Substitutions in an antibody Fv against peroxisome biogenesis protein 5

The target is peroxisome biogenesis protein 5 from Chlamydomonadales, possibly a single domain of it: MRAWTNLGISYANLGEYDRSAAFYVRALGLNAAAEHVWGYLRTSLACSGRLELMGAVESKDLAALQTALPLE

The starting Fv, numbered sequentially along each chain: VH: QVQLVQSGAEVKKPGASVKVSCKASGYTFTDYKIHWVRQAPGQGLEWMGETRINFGYTTYNEKFKGKATMTRDTSTSTAYMELSSLRSEDTAVYYCTIEDFLKLALPYWGQGTLVTVSS VL: DIVMTQTPLSLSVTPGQPASISCRSSQSLVLDDDYIFLEWYLQKPGQSPKLLIYKGSNRESGVPDRFSGSGSGTGFTLKISRVEAEDVGVYYCFQGESDELTFGGGTKLEIK

In silico complex, binder last:
Amino acid sequence: MRAWTNLGISYANLGEYDRSAAFYVRALGLNAAAEHVWGYLRTSLACSGRLELMGAVESKDLAALQTALPLE
Amino acid sequence: QVQLVQSGAEVKKPGASVKVSCKASGYTFTDYKIHWVRQAPGQGLEWMGETRINFGYTTYNEKFKGKATMTRDTSTSTAYMELSSLRSEDTAVYYCTIEDFLKLALPYWGQGTLVTVSS
Amino acid sequence: DIVMTQTPLSLSVTPGQPASISCRSSQSLVLDDDYIFLEWYLQKPGQSPKLLIYKGSNRESGVPDRFSGSGSGTGFTLKISRVEAEDVGVYYCFQGESDELTFGGGTKLEIK
């Protein structure tokens, strides 16, 4: 959980927001109750311009986010 | 260059509280994560918790939940750690350290703050 | 919590000789086969800890190349190819993988 979150933060600081979001989604796959990580995900998706995914973030639709933001 | 300057040594009686400050300078990233680490006399290093500064999110080591309160003031680039209900076993040097997001490691350390709890 | 076990507890080395410090974790510190969450720190007498190695094997800026880190999974090693007097202190391994970060117990290096 923490390790995936830290990778997400690292890539956000590099400006690689799509990859940052994918790492946060992996972290949420381990603990979907982590409210701070949902906040991080929202920020990275906004910075990446993936505004079409904001509905899934607000409804916490993890399955949709995992499909839209695969690692690699 | 990144510098972490901590508040000075404190001597406290059992039952009191202490608030240690850690001021960051020379750090140009828009956000950072600060950690607190303690070292009792003659002992090893023990991680206490971390705060992501701009988000204000804090994660505590379970051992220190209820004992330590970690806060920050983003306007002054200063983190704080407050210890409540001090006991003699709380005597230690307390370090702050900043995580580097690229290295995912702790390259920047404060000088340490000795807190002594004695009657 | 991930338990970090360092061996040996102390080490006395003749200058110019090699030294090796082991660190074992109770769980893997490697995420997705690519990301290693293991660090090494040196605390010289009277000083704050200093980062030596991050991500298992990467030397921090200013760290001499006689220091090397290796290992994966649950077993990690810090090696010093030729020990110098300035290397005296306590070496700590540290894991950043779990939700509660843990240091090893430390290994004290002394000069014979």

All structures and binding outcomes here are computed predictions, with no experiment behind them.

The first mutant, VH E50Q, is predicted to bind worse than the starting design. VH E50, in CDR-H2, forms a salt bridge with target R2. Glutamine keeps the shape but drops the charge, a likely cause, although the mutant cannot be placed reliably enough to check its contacts.

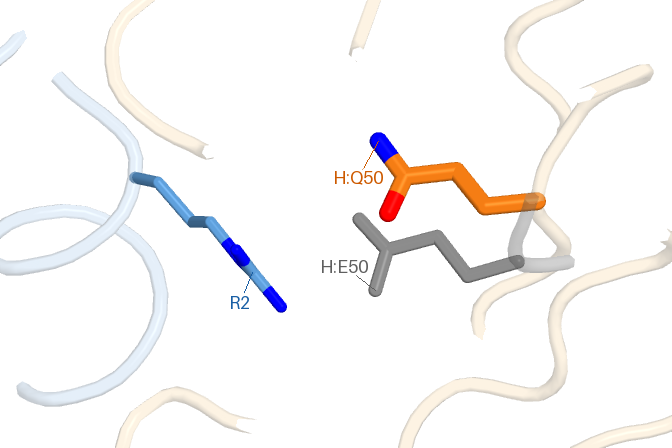
VH E50Q beside target R2, with the old side chain gray, the new one orange and the target's residues blue. Here and below, any dashes link polar atoms that lie close in one sampled model; some don't hold up in repeat predictions, and the text doesn't count them.

VH H35L+R52N is predicted to bind better and becomes the parent sequence. VH R52 lay against target I9 and Y40, whereas the shorter asparagine hydrogen bonds to Y40. VH F55 also gains contact with target G39, and VH L104 with target S10. VH position 35 only grazes target R2 either way, so the asparagine looks the likelier contributor, but neither substitution is tested alone.

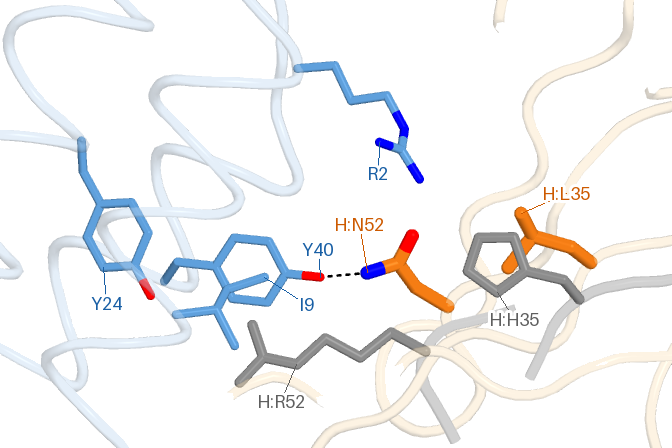
VH H35L+R52N with target R2, I9, Y24 and Y40.

With VH F101N + VL F37L, predicted binding is far worse. In the parent sequence, VH F101 rests on target I9 and has a backbone hydrogen bond to S10, while VL F37 covers target A3 and L7. Removing both rings plausibly costs hydrophobic packing, though the mutant's placement is too uncertain to show it.

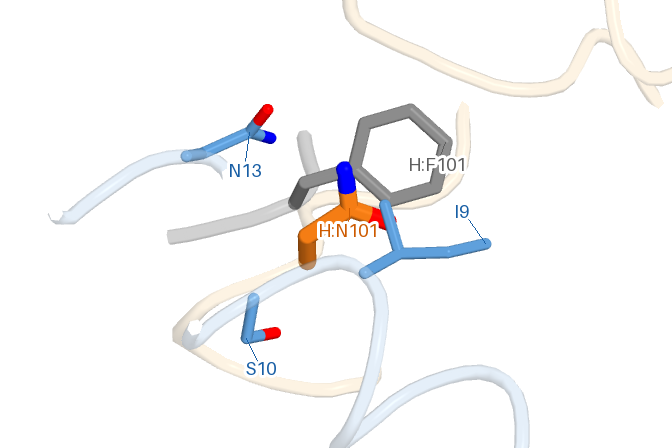
VH F101N with target I9, S10 and N13.

VL L101Y, in CDR-L3, is also predicted to bind far worse. The tyrosine keeps the leucine's contact with target R2 and adds a hydrogen bond to target N6. However, R2 loses its salt bridge with VH E99 and trades a backbone hydrogen bond from VL G96 for one from VL D99. The large ring probably crowds the site that holds this arginine.

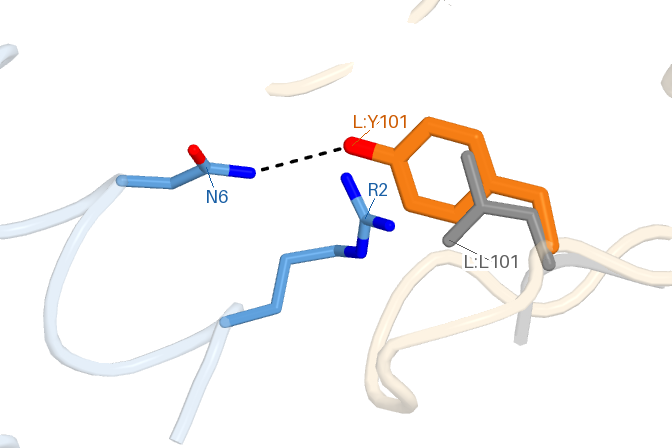
VL L101Y with target R2 and N6.

For VH E99G + VL E97F, the prediction is worse binding. Glycine in CDR-H3 gives up the glutamate's salt bridge with target R2 and its hydrogen bond to N6. The new VL phenylalanine offers little in return, merely brushing target A3. The lost charge pair is the natural suspect.

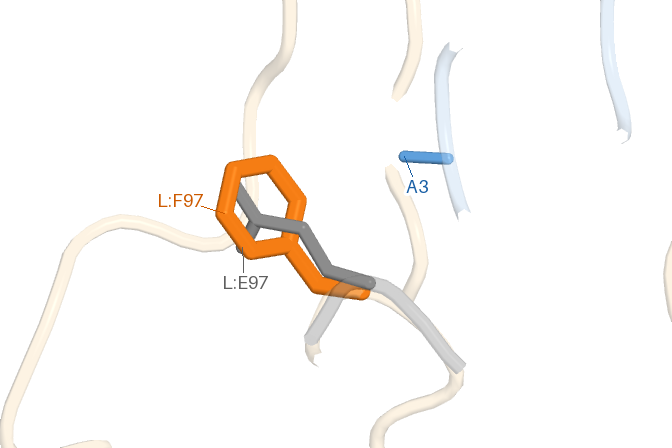
VL E97F next to target A3.

VL G96S is predicted to bind better and joins the parent sequence. Local contacts do not explain this, since the glycine's backbone hydrogen bond to target R2 disappears and serine only skims target R2 and A3. Elsewhere, VH D31 gains a hydrogen bond to target Y40 and VH F101 reaches target N6, so the serine may subtly reseat the Fv.

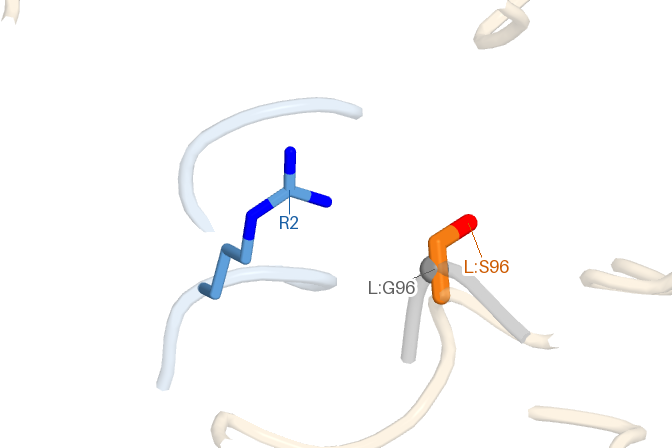
VL G96S next to target R2.

VH Y57D + VL D99L makes predicted binding far worse. VH position 57 exchanges ring packing on target H36 for a hydrogen bond to target Y40, while VH D31 loses its own bond to Y40. VL L99 touches target R2, but its side chain cannot hydrogen bond to the R2 backbone as aspartate did. A new salt bridge between VL D32 and target R26 apparently does not compensate.

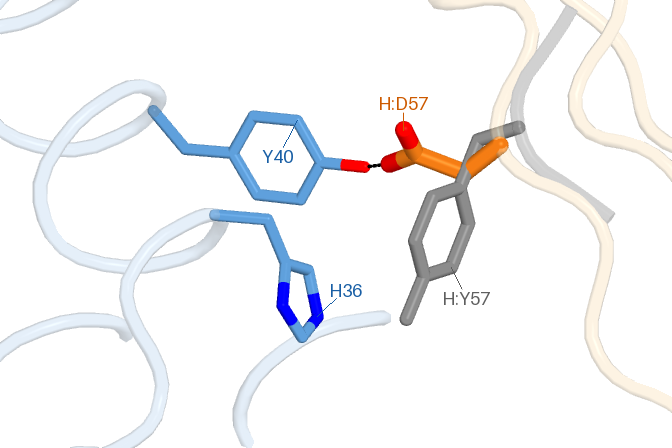
VH Y57D with target H36 and Y40, the old binder laid onto the new pose.

The mutant VH E99S + VL Y35W is predicted to bind far worse. Serine forfeits the salt bridge to target R2. VL Y35, in CDR-L1, lay against target L7, Y11 and F23 and hydrogen bonded to Y11, and the bulkier tryptophan retains only L7. Either loss could matter, even with VL D32 now pairing with target R19.

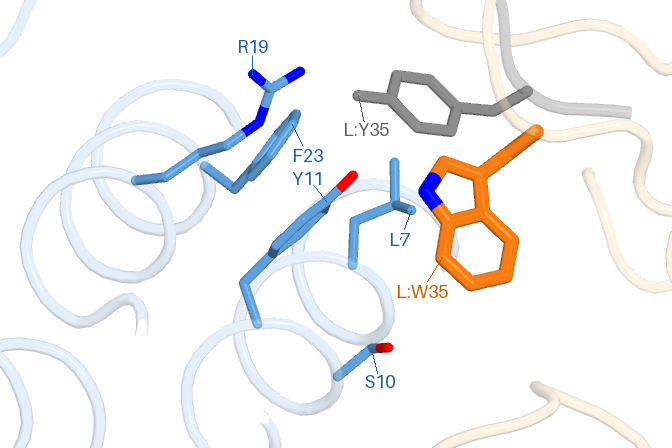
VL Y35W with target L7, S10, Y11, R19 and F23.

VH Y57W + VL D32P leaves predicted binding about the same, so the parent sequence is kept. Tryptophan sits on target H36 as tyrosine did. Proline preserves the contact with target W4 and picks up target F23, which VL Y35 releases. Both positions seem to have some freedom when their packing survives.

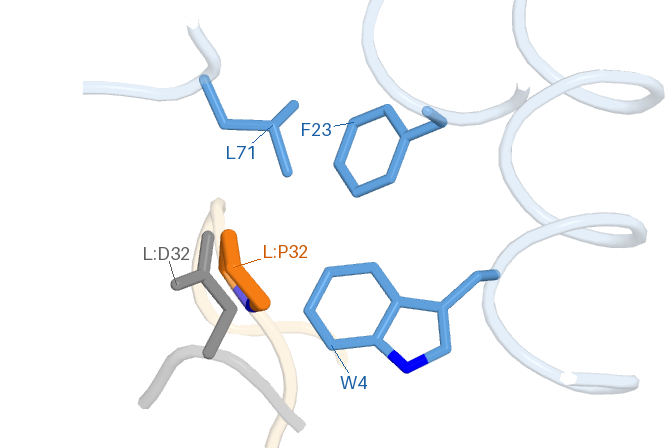
VL D32P with target W4, F23 and L71.

Binding is predicted to be far worse for VL L31T+S96G. Threonine is shorter and more polar than the leucine that covered target A3 and W4, and the glycine undoes an earlier gain. No dependable bound structure emerges, and the two effects cannot be separated.

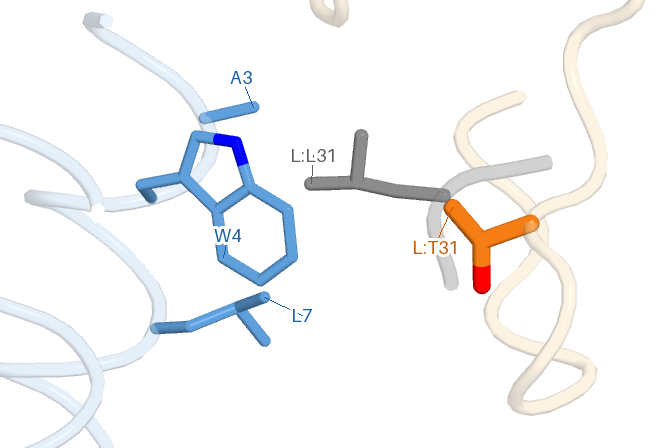
VL L31T with target A3, W4 and L7, the mutant laid onto the earlier design's pose.

VH E50Y+F101N is likewise predicted to bind far worse. Tyrosine still lies against target R2 but cannot form the salt bridge. Asparagine keeps the contact with target I9 and the backbone hydrogen bond to S10, while losing N6. Together with VH E50Q, this suggests that position 50 needs its charge, though the missing phenylalanine may contribute.

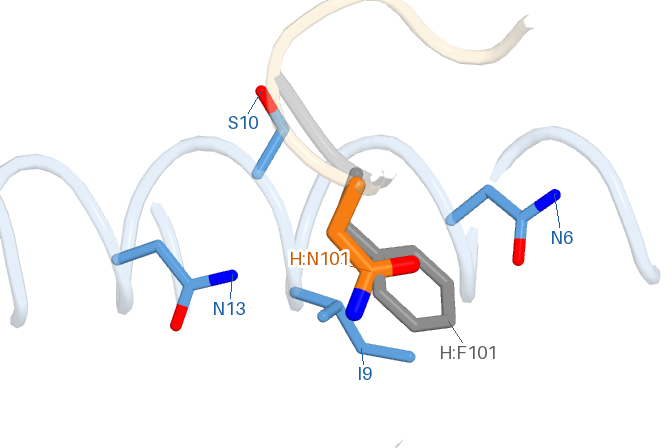
VH F101N with target N6, I9, S10 and N13.

VH F55M+L104H gives worse predicted binding. Methionine reaches the same target H36, G39 and Y40 as phenylalanine, and histidine keeps target N6 while adding L7. VH F101 does lose its backbone hydrogen bond to target S10, perhaps because histidine shifts CDR-H3, but the contacts otherwise explain little.

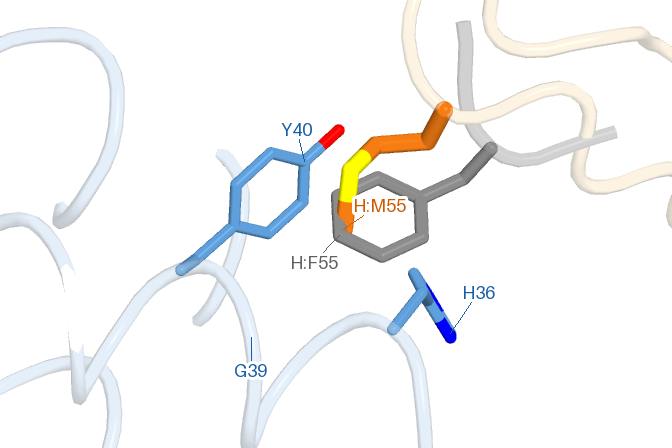
VH F55M with target H36, G39 and Y40.

VH F29Y + VL L31N is predicted to bind far worse. The tyrosine makes fuller contact with target N13, but asparagine abandons the leucine's packing on target A3 and W4, only grazing W4 and L7. VL Y35 also slips off target F23. As with threonine, a polar residue seems poorly suited to this hydrophobic patch.

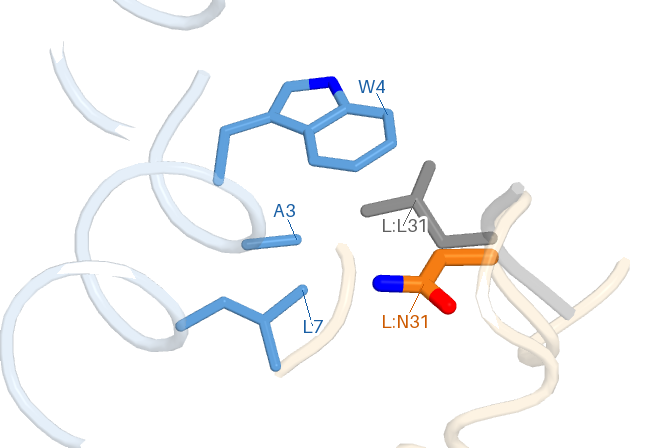
VL L31N with target A3, W4 and L7.

With VH F55P + VL L31V, the Fv is predicted to bind worse. Proline retains target Y40 but leaves H36 and G39, and valine retains target W4 but leaves A3. The hydrogen bond from VH D31 to target Y40 also goes. Both smaller residues cover less of the target, which probably accounts for the decline.

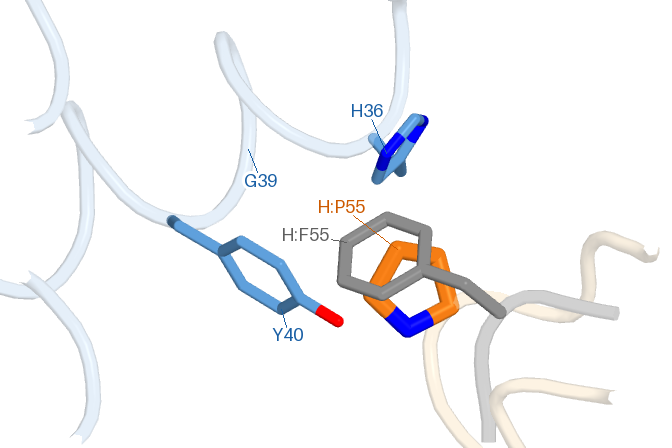
VH F55P with target H36, G39 and Y40.

VH F55Y + VL L101P is predicted to bind better, and both substitutions enter the parent sequence. Tyrosine keeps a ring against target H36 and Y40, though it loses G39. Proline still contacts target R2, and VL S96 gains a backbone hydrogen bond to that arginine. A compact proline may shape CDR-L3 favorably where tyrosine seemed to crowd it, but the gain belongs to the pair.

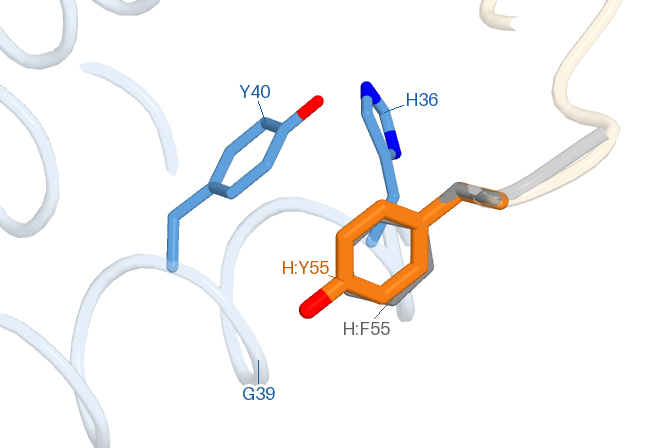
VH F55Y with target H36, G39 and Y40.

For VL Y35R+D99L, predicted binding is far worse. Arginine keeps target L7 and Y11, but loses F23 and puts a positive charge near target R19, where tyrosine made a hydrogen bond. Leucine removes the aspartate's hydrogen bonds to the backbone of target M1 and R2. Repulsion and lost polar anchoring probably both count.

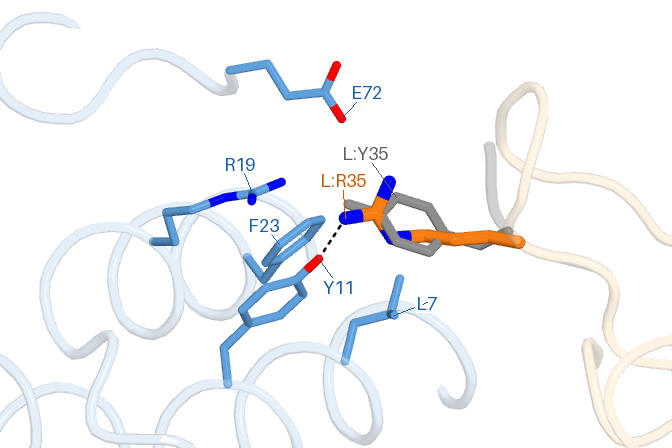
VL Y35R with target L7, Y11, R19, F23 and E72.

The best design carries VH H35L+R52N+F55Y and VL G96S+L101P. It is predicted to bind far better than the starting Fv, with moderate confidence in the modelled interface.

Its sequence: VH: QVQLVQSGAEVKKPGASVKVSCKASGYTFTDYKILWVRQAPGQGLEWMGETNINYGYTTYNEKFKGKATMTRDTSTSTAYMELSSLRSEDTAVYYCTIEDFLKLALPYWGQGTLVTVSS VL: DIVMTQTPLSLSVTPGQPASISCRSSQSLVLDDDYIFLEWYLQKPGQSPKLLIYKGSNRESGVPDRFSGSGSGTGFTLKISRVEAEDVGVYYCFQSESDEPTFGGGTKLEIK

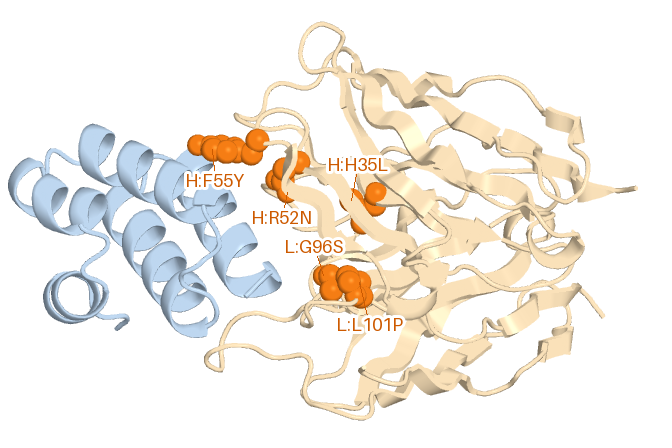
The whole final complex, with the target pale blue, the binder pale orange and side chains that differ from the start as orange spheres.

The predictions favor a binder that surrounds target R2 with acidic residues: glutamates at VH 50 and VH 99 for salt bridges, and aspartate at VL 99 for the target backbone. Nearby, they favor compact residues, with serine at VL 96 and proline or leucine at VL 101.

On the hydrophobic face formed by target A3, W4, L7 and F23, they favor VL L31, F37 and Y35, whose hydroxyl can also engage target Y11 and R19. VH F101 and L104 cover target N6, I9 and S10. Around target H36 and Y40, the preferred arrangement is aromatic rings at VH 55 and 57, with hydrogen bonds from VH N52 and D31. Many of these preferences rest on paired substitutions and so remain inferences.

The predictions argue against neutralizing the acids around target R2, a bulky ring at VL 101, a short or polar residue at VL 31, a positive charge beside target R19, and stripping the aromatic rings that cover the target's helices.